Engineer: The most distinctive residue at this site is a tyrosine in one of the target's helices, offering both an aromatic ring and a hydroxyl. The target is a receptor-like protein kinase from the NPAAA clade.

Its sequence is: MELRFIFSLSFLLLSSTSFITESKCNKGCNLALASYTLTNNDVNLTYISNIMKSNVLRKPQDIIITNNKSKSKRVNVPFPCDCINGEFLAHTFVYQFQPGETYTSVAEDDFSNLTTDVWLQNFNIYRPTNIPDFGMINVSVNCSCGNRKVSKDYGLFITYPLRSEDTLESIAKDTKIEADLLQRYNPGVNFSQGSGLVFIPGKVLIVGYLDS

The starting binder is: LKITKEVIEQIKKVAEESIPEFEKIDPDFKIVDISVEKYSENSAIVTLTADTGKKKRVLITFPGDAEELDPNELQALLLHKYEKVVKAQKKAAQ

Predicted complex (target, then binder):
């Protein structure tokens, strides 16, 4: 890990001195959405608002209820989309372990696969086999601010964890976004792979999400 | 939200009122005592003690800009955190 961090830092510095290139990101956007799968009733909205609290999610009522017919009910959780170290778009939440929890259980259960145990391990110092009770960790959730080369019509994006029942067609139907457009926003991604993230438009660019 | 004496008392009250719900989550853990203590500026530990003397500890954390506690939201948070602890302990026992 340490040696790989050193090489990665050296590579980034060389890239900065060798070329005038666009950074991977320059700044975030004020708002993104996270697709969170409910496993229970309304109790989960209070919990979600606690662990994903931000300046755009202050109370459970700020969570956006979706009306879809998929097997798993999803809600959209607003969160800020930041450019982390000029490298990637995400927001970093703080989470404290309950006794007996693991990186895997936090990633899969608490954060609804919006992150991974590998990501949590990479951003935190605790070894997976020696996590202290109430240990505090950073949880990074990726986001997208769009891609004007794909379309100029969309500026609000959903971080969408794929599940085994998802297909490009089912997501296109549920979101009312053309399947070709979804794929163009997510080049090379197999929407039927059952895991990992895609980024899909939340809605047309309207009021309050674009800027002043 | 800062963890004041008033906040601790409110957490304890809600937790005590929630004993029937805690016992639905883990029927073998019959709660006879609840204590609440400050853990950090914005977090508290709730300790539930069973009639067997066994204890379970749950951490609740309040983001710093929260201004007051809604008892129903606090109960929902406590129950969810307790369920996570119970689930984790049952996994470890297998």
């Amino acid at each position: 890990m340490e040696l790989r961090f050193i090489f990665s830092l050296s590579f980034l510095l060389l890239s900065s001195t060798s070329f005038i290139t666009e950074s991977k990101c320059n700044k975030g956007c004020n708002l993104a959405l996270a697709s969170y799968t409910l496993t229970n009733n309304d109790v989960n909205l209070t919990y979600i608002s606690n662990i994903m609290k931000s300046n755009v999610l202050r109370k459970p009522q700020d969570i956006i209820i979706t009306n879809n017919k998929s097997k798993s009910k999803r809600v959209n959780v607003p969160f800020p989309c930041d450019c982390i170290n000029g490298e990637f778009l995400a927001h970093t939440f703080v989470y404290q372990f309950q006794p007996g929890e693991t990186y895997t259980s936090v990633a899969e259960d608490d954060f609804s696969n919006l992150t991974t145990d590998v990501w949590l391990q990479n951003f935190n110092i605790y070894r997976p086999t020696n996590i202290p009770d109430f240990g505090m960790i950073n949880v990074s959730v990726n986001c997208s601010c769009g891609n004007r080369k794909v379309s100029k019509d969309y500026g609000l994006f959903i971080t969408y964890p794929l599940r085994s029942e998802d297909t490009l067609e089912s997501i296109a139907k549920d979101t009312k976004i053309e399947a070709d457009l979804l794929q163009r926003y997510n080049p090379g991604v197999n929407f039927s792979q059952g895991s990992g993230l895609v980024f899909i438009p939340g809605k047309v660019l309207i009021v309050g999400y674009l800027d002043s | 939200l800062k963890i004041t004496k008033e906040v601790i008392e409110q957490i304890k009250k809600v937790a005590e009122e929630s004993i029937p719900e805690f016992e639905k989550i883990d029927p073998d853990f019959k709660i006879v005592d609840i204590s609440v203590e400050k853990y950090s500026e914005n977090s508290a530990i709730v300790t539930l003690t069973a009639d067997t003397g066994k204890k379970k500890r749950v951490l609740i954390t309040f983001p710093g800009d929260a201004e007051e506690l809604d008892p129903n939201e606090l109960q929902a948070l406590l129950l969810h955190k307790y369920e996570k602890v119970v689930k984790a302990q049952k996994k470890a026992a297998q």

Analyst: Every structure and binding effect here is a computed prediction, with no laboratory measurement behind it. We compare each design with the best so far, called the reference, beginning with that binder.

Engineer: What comes of asparagine in place of the binder's loop residue Asp65 and, in helix 2, methionine in place of Lys81 and aspartate in place of Lys84?

Analyst: That design is a poorer predicted binder. Neither it nor the start docks convincingly, so contacts cannot explain the difference.

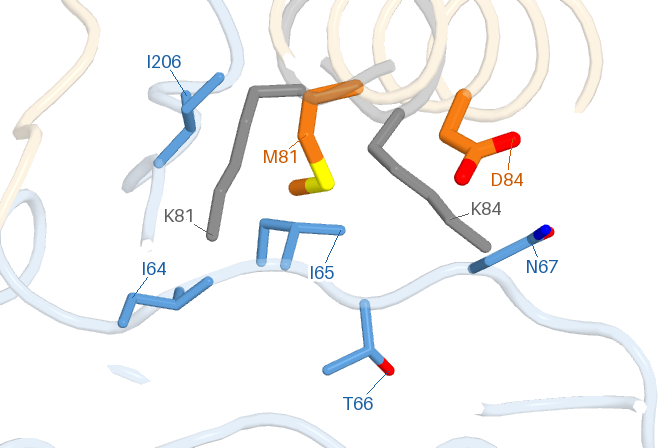
Methionine in place of Lys81 and aspartate in place of Lys84, with old side chains gray, new ones orange, and target residues including Ile64, Asn67 and Ile206 blue. In every panel, a dashed line is a polar contact in that particular model; the text follows the consensus of the predictions, so the two can differ.

Engineer: And leucine in place of Arg57 in strand 3, with aspartate in place of Glu73 and phenylalanine in place of Leu77 in helix 2?

Analyst: The set is predicted to be damaging. Despite the added hydrophobic surface, no reliable binding arrangement emerges.

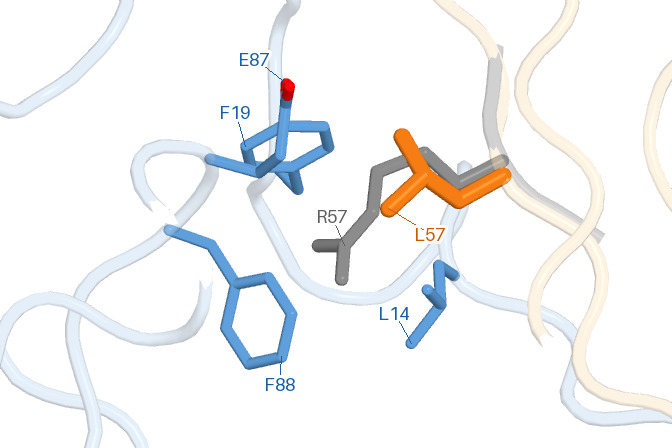
Leucine in place of Arg57, with target Leu14, Phe19, Glu87 and Phe88.

Engineer: Within the sheet, what about leucine in place of Val46, phenylalanine in place of Val58 and serine in place of Thr61?

Analyst: It is a poorer predicted binder, again without a dependable placement. Each substitution removes a beta-branched residue, a kind that strands favor, so the sheet itself may suffer.

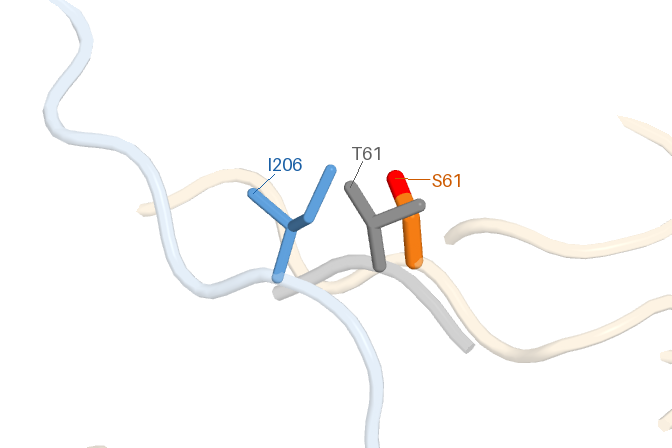
Serine in place of Thr61, with target Ile206.

Engineer: Suppose we put glutamine in place of Thr61 and, along helix 2, tyrosine in place of Ala76, tryptophan in place of His80 and tyrosine in place of Ala88.

Analyst: Together they are predicted to be damaging. The large aromatics yield no trustworthy interface to interpret, and the start remains the reference.

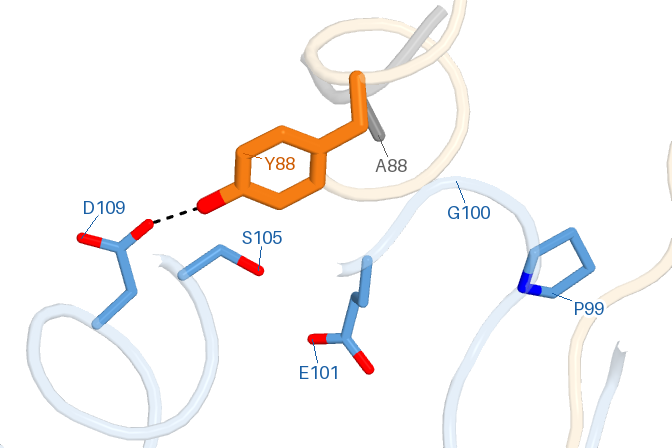
Tyrosine in place of Ala88, with target Pro99, Gly100 and Glu101.

Engineer: How about glutamate in place of Lys13 in helix 1, glycine in place of Tyr39 in strand 1, leucine in place of Glu73 and phenylalanine in place of Lys81?

Analyst: This is a poorer predicted binder too. Its position on the target stays uncertain, leaving the cause open.

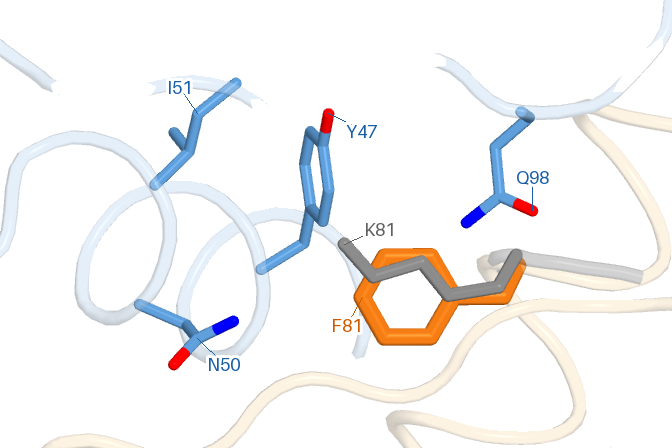
Phenylalanine in place of Lys81, with target Tyr47, Asn50 and Gln98.

Engineer: What about lysine in place of Glu17 in helix 1, with asparagine in place of Lys81 and lysine in place of Glu83 in helix 2?

Analyst: That is a far better predicted binder and becomes the reference. It now has a defined pose, with Asn81 resting against target Gln98 and Lys83 grazing target Asp42, while Lys17 makes no lasting contact. A compact, neutral amide may suit the space beside that glutamine better than a long lysine. Designs with methionine or phenylalanine there bring no gain, which hints that removing the charge is not enough. The substitutions carry forward together, though, and none can claim the credit alone.

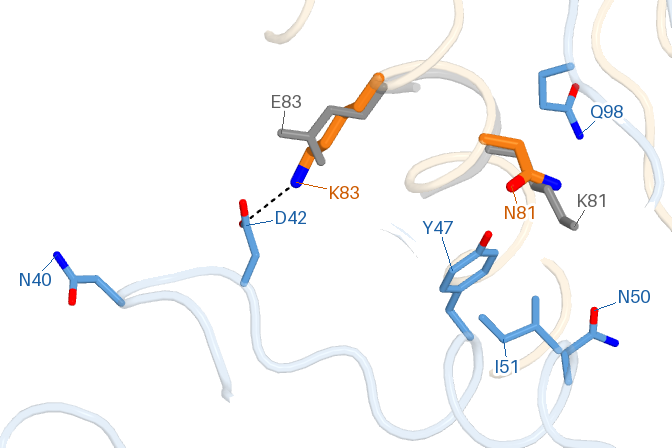
Asparagine in place of Lys81 and lysine in place of Glu83, with target Asp42, Tyr47 and Gln98.

Engineer: From there, what follows from glutamate in place of Lys17, aspartate in place of Tyr39, asparagine in place of His80 and lysine in place of Asn81?

Analyst: The combination is predicted to be severely damaging. In the reference, Tyr39 lies against target Phe134, while His80 hydrogen-bonds to target Asn44 and leans on target Tyr47. Now the docking becomes unreliable. Losing those binder rings could be responsible, as could restoring the original residues at 17 and 81.

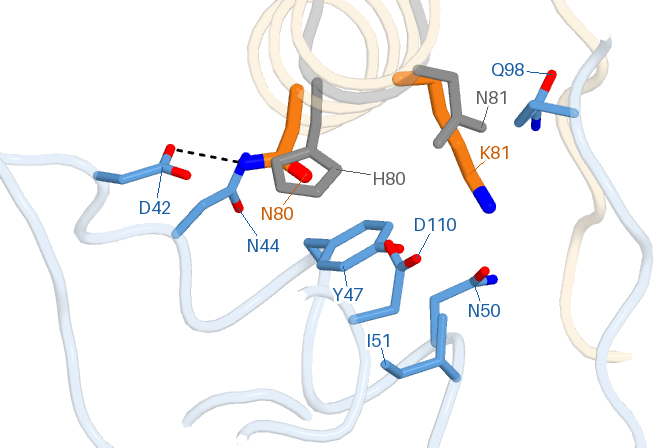
Asparagine in place of His80 and lysine in place of Asn81, with target Asn44, Tyr47 and Gln98.

Engineer: Take glycine in place of Glu73, leucine in place of Ala76 and glutamine in place of Lys83, all in helix 2.

Analyst: The result is a poorer predicted binder. Glu73 sits against target Thr46, which glycine hardly reaches. Leucine keeps alanine's contact with that threonine and its backbone hydrogen bond to target Asn44, while glutamine gives up the faint touch on target Asp42. Reduced packing and glycine's tendency to loosen helices are plausible causes.

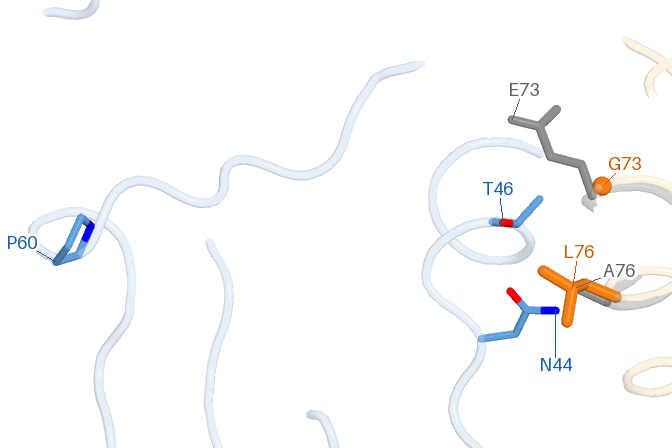
Leucine in place of Ala76 and glycine in place of Glu73, with target Asn44, Thr46 and Pro60.

Engineer: What of histidine in place of Pro63 in a loop, plus tyrosine in place of Leu77, histidine in place of Lys83 and threonine in place of Ala88?

Analyst: They are predicted to be highly damaging, and no credible pose remains. In the reference, Pro63 meets target Lys53, Leu77 nestles among target Thr46, Tyr47 and Asn50, and Ala88 lies against target Gly100. Each of those binder residues grows here, so crowding is a reasonable guess.

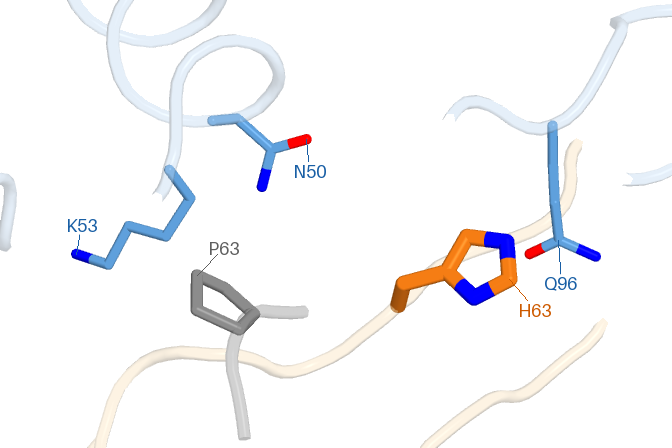
Histidine in place of Pro63, overlaid on the reference pose with target Asn50, Lys53 and Gln96.

Engineer: And alanine in place of Ser43 in strand 2, asparagine in place of Asp65, lysine in place of His80 and arginine in place of Asn81?

Analyst: That makes a much poorer predicted binder, with no settled placement. Ser43 only brushes target Gln96, as Asp65 does target Lys53 and Arg58. Suspicion therefore falls more on 80 and 81, where long cations replace residues fitted against target Tyr47 and Gln98.

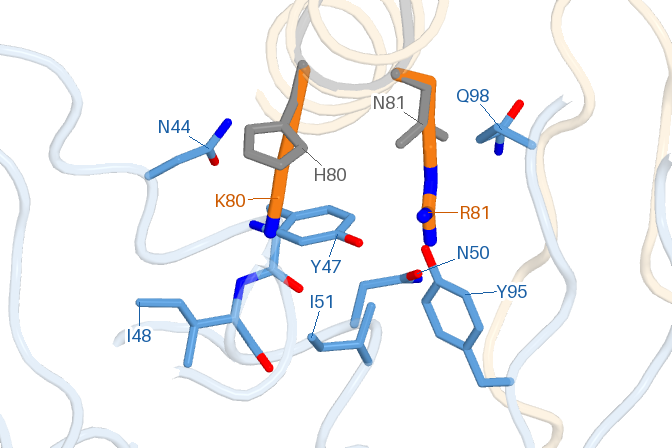
Arginine in place of Asn81 and lysine in place of His80, overlaid on the reference pose with target Asn44, Tyr47 and Gln98.

Engineer: How does the binder fare with isoleucine in place of each of Tyr39, Glu73 and Leu77, and methionine in place of Ile45 in strand 2?

Analyst: It is a far poorer predicted binder and no longer docks reliably. Tyr39 and Ile45 both cover target Phe134 in the reference, and Glu73 and Leu77 both meet target Thr46. Every replacement is hydrophobic, which suggests that shape matters too. Isoleucine, for instance, branches closer to the backbone than leucine does.

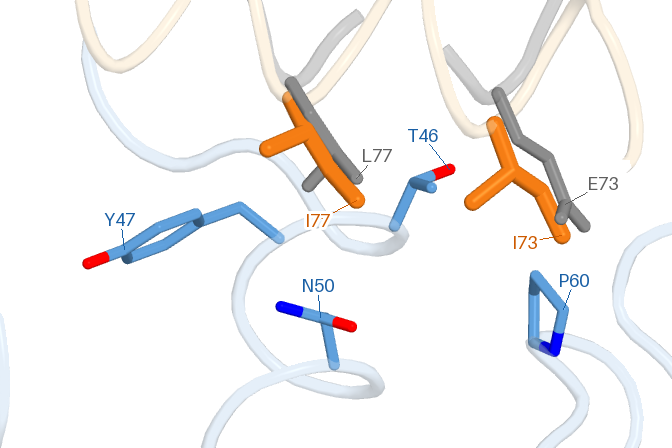
Isoleucine in place of both Leu77 and Glu73, with target Thr46, Tyr47, Asn50 and Pro60.

Engineer: Consider threonine in place of Val58, tyrosine in place of Pro63, and histidine in place of both Lys84 and Val85 in helix 2.

Analyst: This set is predicted to be very damaging, leaving the pose undetermined. The reference's Lys84 hydrogen-bonds to target Tyr47 and Tyr95 and forms salt bridges with target Glu101 and Asp110. Histidine, shorter and mostly neutral, probably cannot do the same. The valines make only glancing contact, but losing the rigid proline could also contribute.

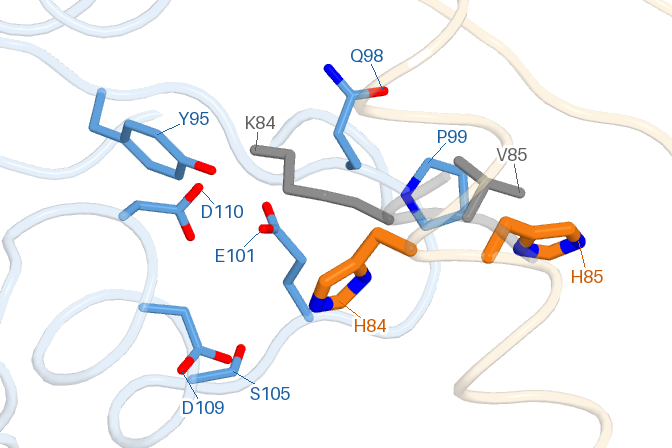
Histidine in place of both Lys84 and Val85, overlaid on the reference pose with target Tyr95, Glu101 and Asp110.

Engineer: What about leucine in place of Glu16 in helix 1, arginine in place of Lys56 in strand 3 and, in loops, asparagine in place of Thr52 and isoleucine in place of Ala66?

Analyst: These are predicted to be advantageous, and all carry forward into a new reference. None of the positions holds a steady contact with the target before or after, so their contacts do not explain the gain. An effect on the binder's own fold is possible.

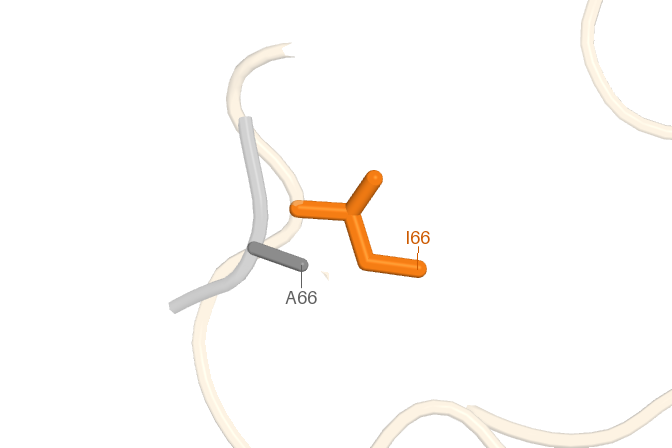
Isoleucine in place of Ala66, with no target residue near enough to draw.

Engineer: Then what happens with valine in place of both Tyr39 and Leu77, isoleucine in place of His80 and lysine in place of Asn81?

Analyst: The design is a much poorer predicted binder and lacks a convincing pose. It loses the rings that meet target Phe134 and Tyr47, shortens the side chain at 77, and replaces the amide beside target Gln98. Beta-branched residues may also weaken helix 2.

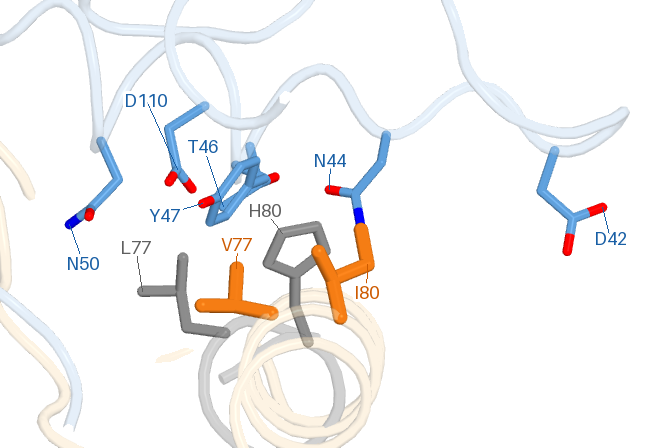
Valine in place of Leu77 and isoleucine in place of His80, with target Thr46, Tyr47 and Asn50.

Engineer: And methionine in place of Tyr39, threonine in place of Leu77 and valine in place of Asn81?

Analyst: Those substitutions are predicted to be strongly damaging. Methionine still meets target Phe134, and valine touches target Tyr47 as well as Gln98. Threonine, however, only skims target Asn44, Thr46 and Tyr47. Binder Ala76 also loses its packing against that target threonine, although Glu73 gains a hydrogen bond to it. Losing leucine's snug fit seems the likeliest cause, but it is not isolated.

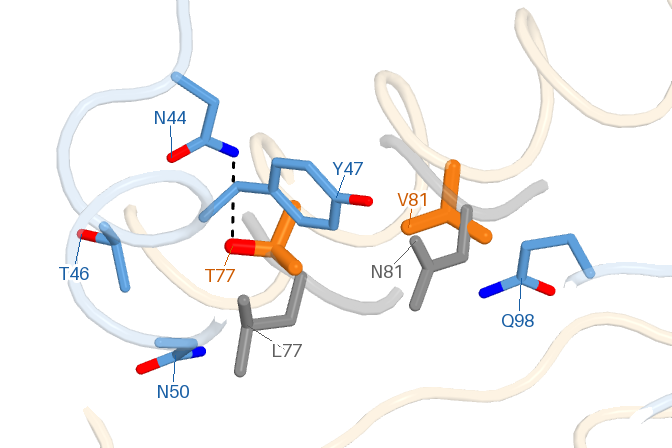
Threonine in place of Leu77 and valine in place of Asn81, with target Thr46, Tyr47 and Gln98.

Engineer: What if helix 2 has leucine in place of both Glu73 and Lys84, and serine in place of both Ala76 and Val85?

Analyst: That is a far poorer predicted binder. Leu84 lies against target Tyr47, Asp109 and Asp110 without lysine's hydrogen bonds or salt bridges. Positions 73 and 76 keep only marginal contact, and binder Thr61 loses its backbone hydrogen bond to target Asn50. Ser85 gains a hydrogen bond to the backbone of target Pro99, and binder Arg57 and Lys87 form salt bridges with target Asp133 and Asp109, respectively, but these apparently do not compensate.

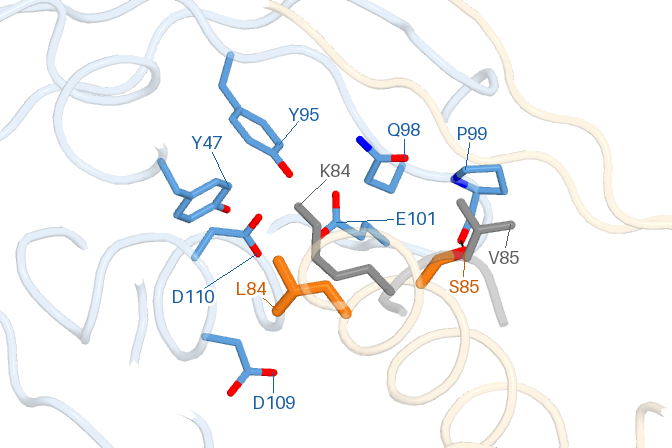
Leucine in place of Lys84 and serine in place of Val85, with target Tyr47, Pro99, Glu101 and Asp110.

Engineer: How about alanine in place of Pro63, methionine in place of both Ala76 and Leu77, and glutamate in place of Lys84?

Analyst: The group is predicted to be severely damaging, with no dependable docking. Glutamate would face the target's acidic Glu101 and Asp110, so repulsion is a likely contributor. The other substitutions may disturb packing along the target helix bearing Thr46 and Asn50.

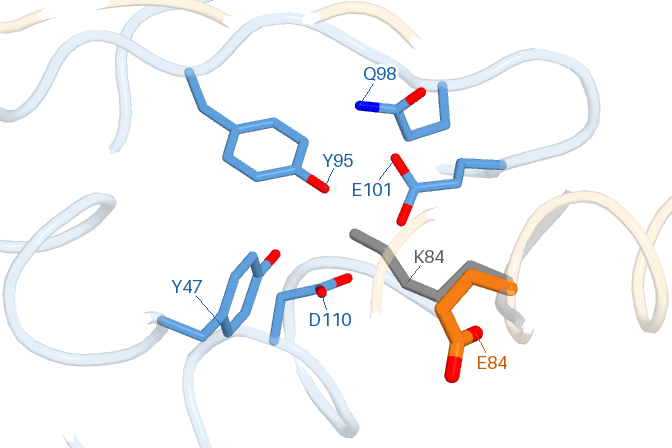
Glutamate in place of Lys84, overlaid on the reference pose with target Tyr47, Tyr95, Glu101 and Asp110.

Engineer: And threonine in place of Ile45, glutamine in place of Leu59 in strand 3, methionine in place of Glu73 and lysine in place of Leu77?

Analyst: It is a much poorer predicted binder, and its pose shifts. Ile45 and Leu59 rest on target Phe134 in the reference, where Leu59 also meets target Gln96 and makes a backbone hydrogen bond to target Gln98. Their polar replacements hold no steady contact. Met73 meets target Thr46 and Asn50, while Lys77 keeps only target Tyr47. Binder Ser43 now reaches the target's phenylalanine, but Asn81 leaves target Gln98. The lost hydrophobic side chains probably help hold the binder in register.

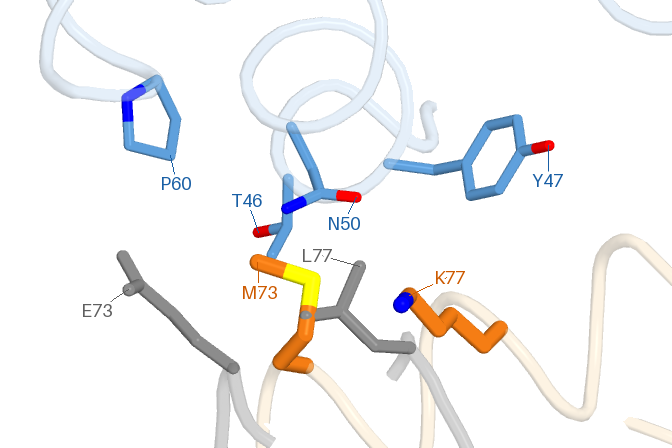
Lysine in place of Leu77 and methionine in place of Glu73, with target Thr46, Tyr47 and Asn50.

Engineer: Which design is best overall?

Analyst: The one carrying Lys17, Asn81 and Lys83 together with Leu16, Asn52, Arg56 and Ile66. It is a far better predicted binder than the start, with a confidently modelled interface.

Its sequence is: LKITKEVIEQIKKVALKSIPEFEKIDPDFKIVDISVEKYSENSAIVTLTADNGKKRRVLITFPGDIEELDPNELQALLLHNYKKVVKAQKKAAQ

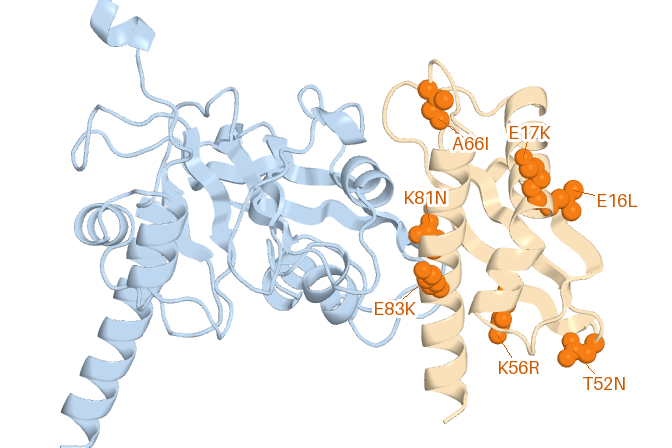
The whole final complex, with the target pale blue, the binder pale orange and side chains that differ from the start as orange spheres.

Engineer: So what does this target want from a binder?

Analyst: The predictions favor a helix laid against target Tyr47 and a sheet covering target Phe134, though individual preferences are inferred from grouped substitutions. On the helix, they favor lysine at 84 for the target's Tyr47, Tyr95, Glu101 and Asp110, leucine at 77 and histidine at 80 against target Tyr47, and asparagine at 81 beside target Gln98. Glu73 and small residues at 76 and 88 complete that face.

On the sheet, they favor Tyr39, Ile45 and Leu59 as a hydrophobic patch on target Phe134, joined by Arg57. Binder Thr61 hydrogen-bonds to target Asn50, with Pro63 packed alongside.

They disfavor designs that lose the positive charge at 84, reshape Leu77, put long cations at 80 and 81, or make the sheet patch polar. Adding hydrophobic bulk at the interface is not predicted to make up for losing that fit.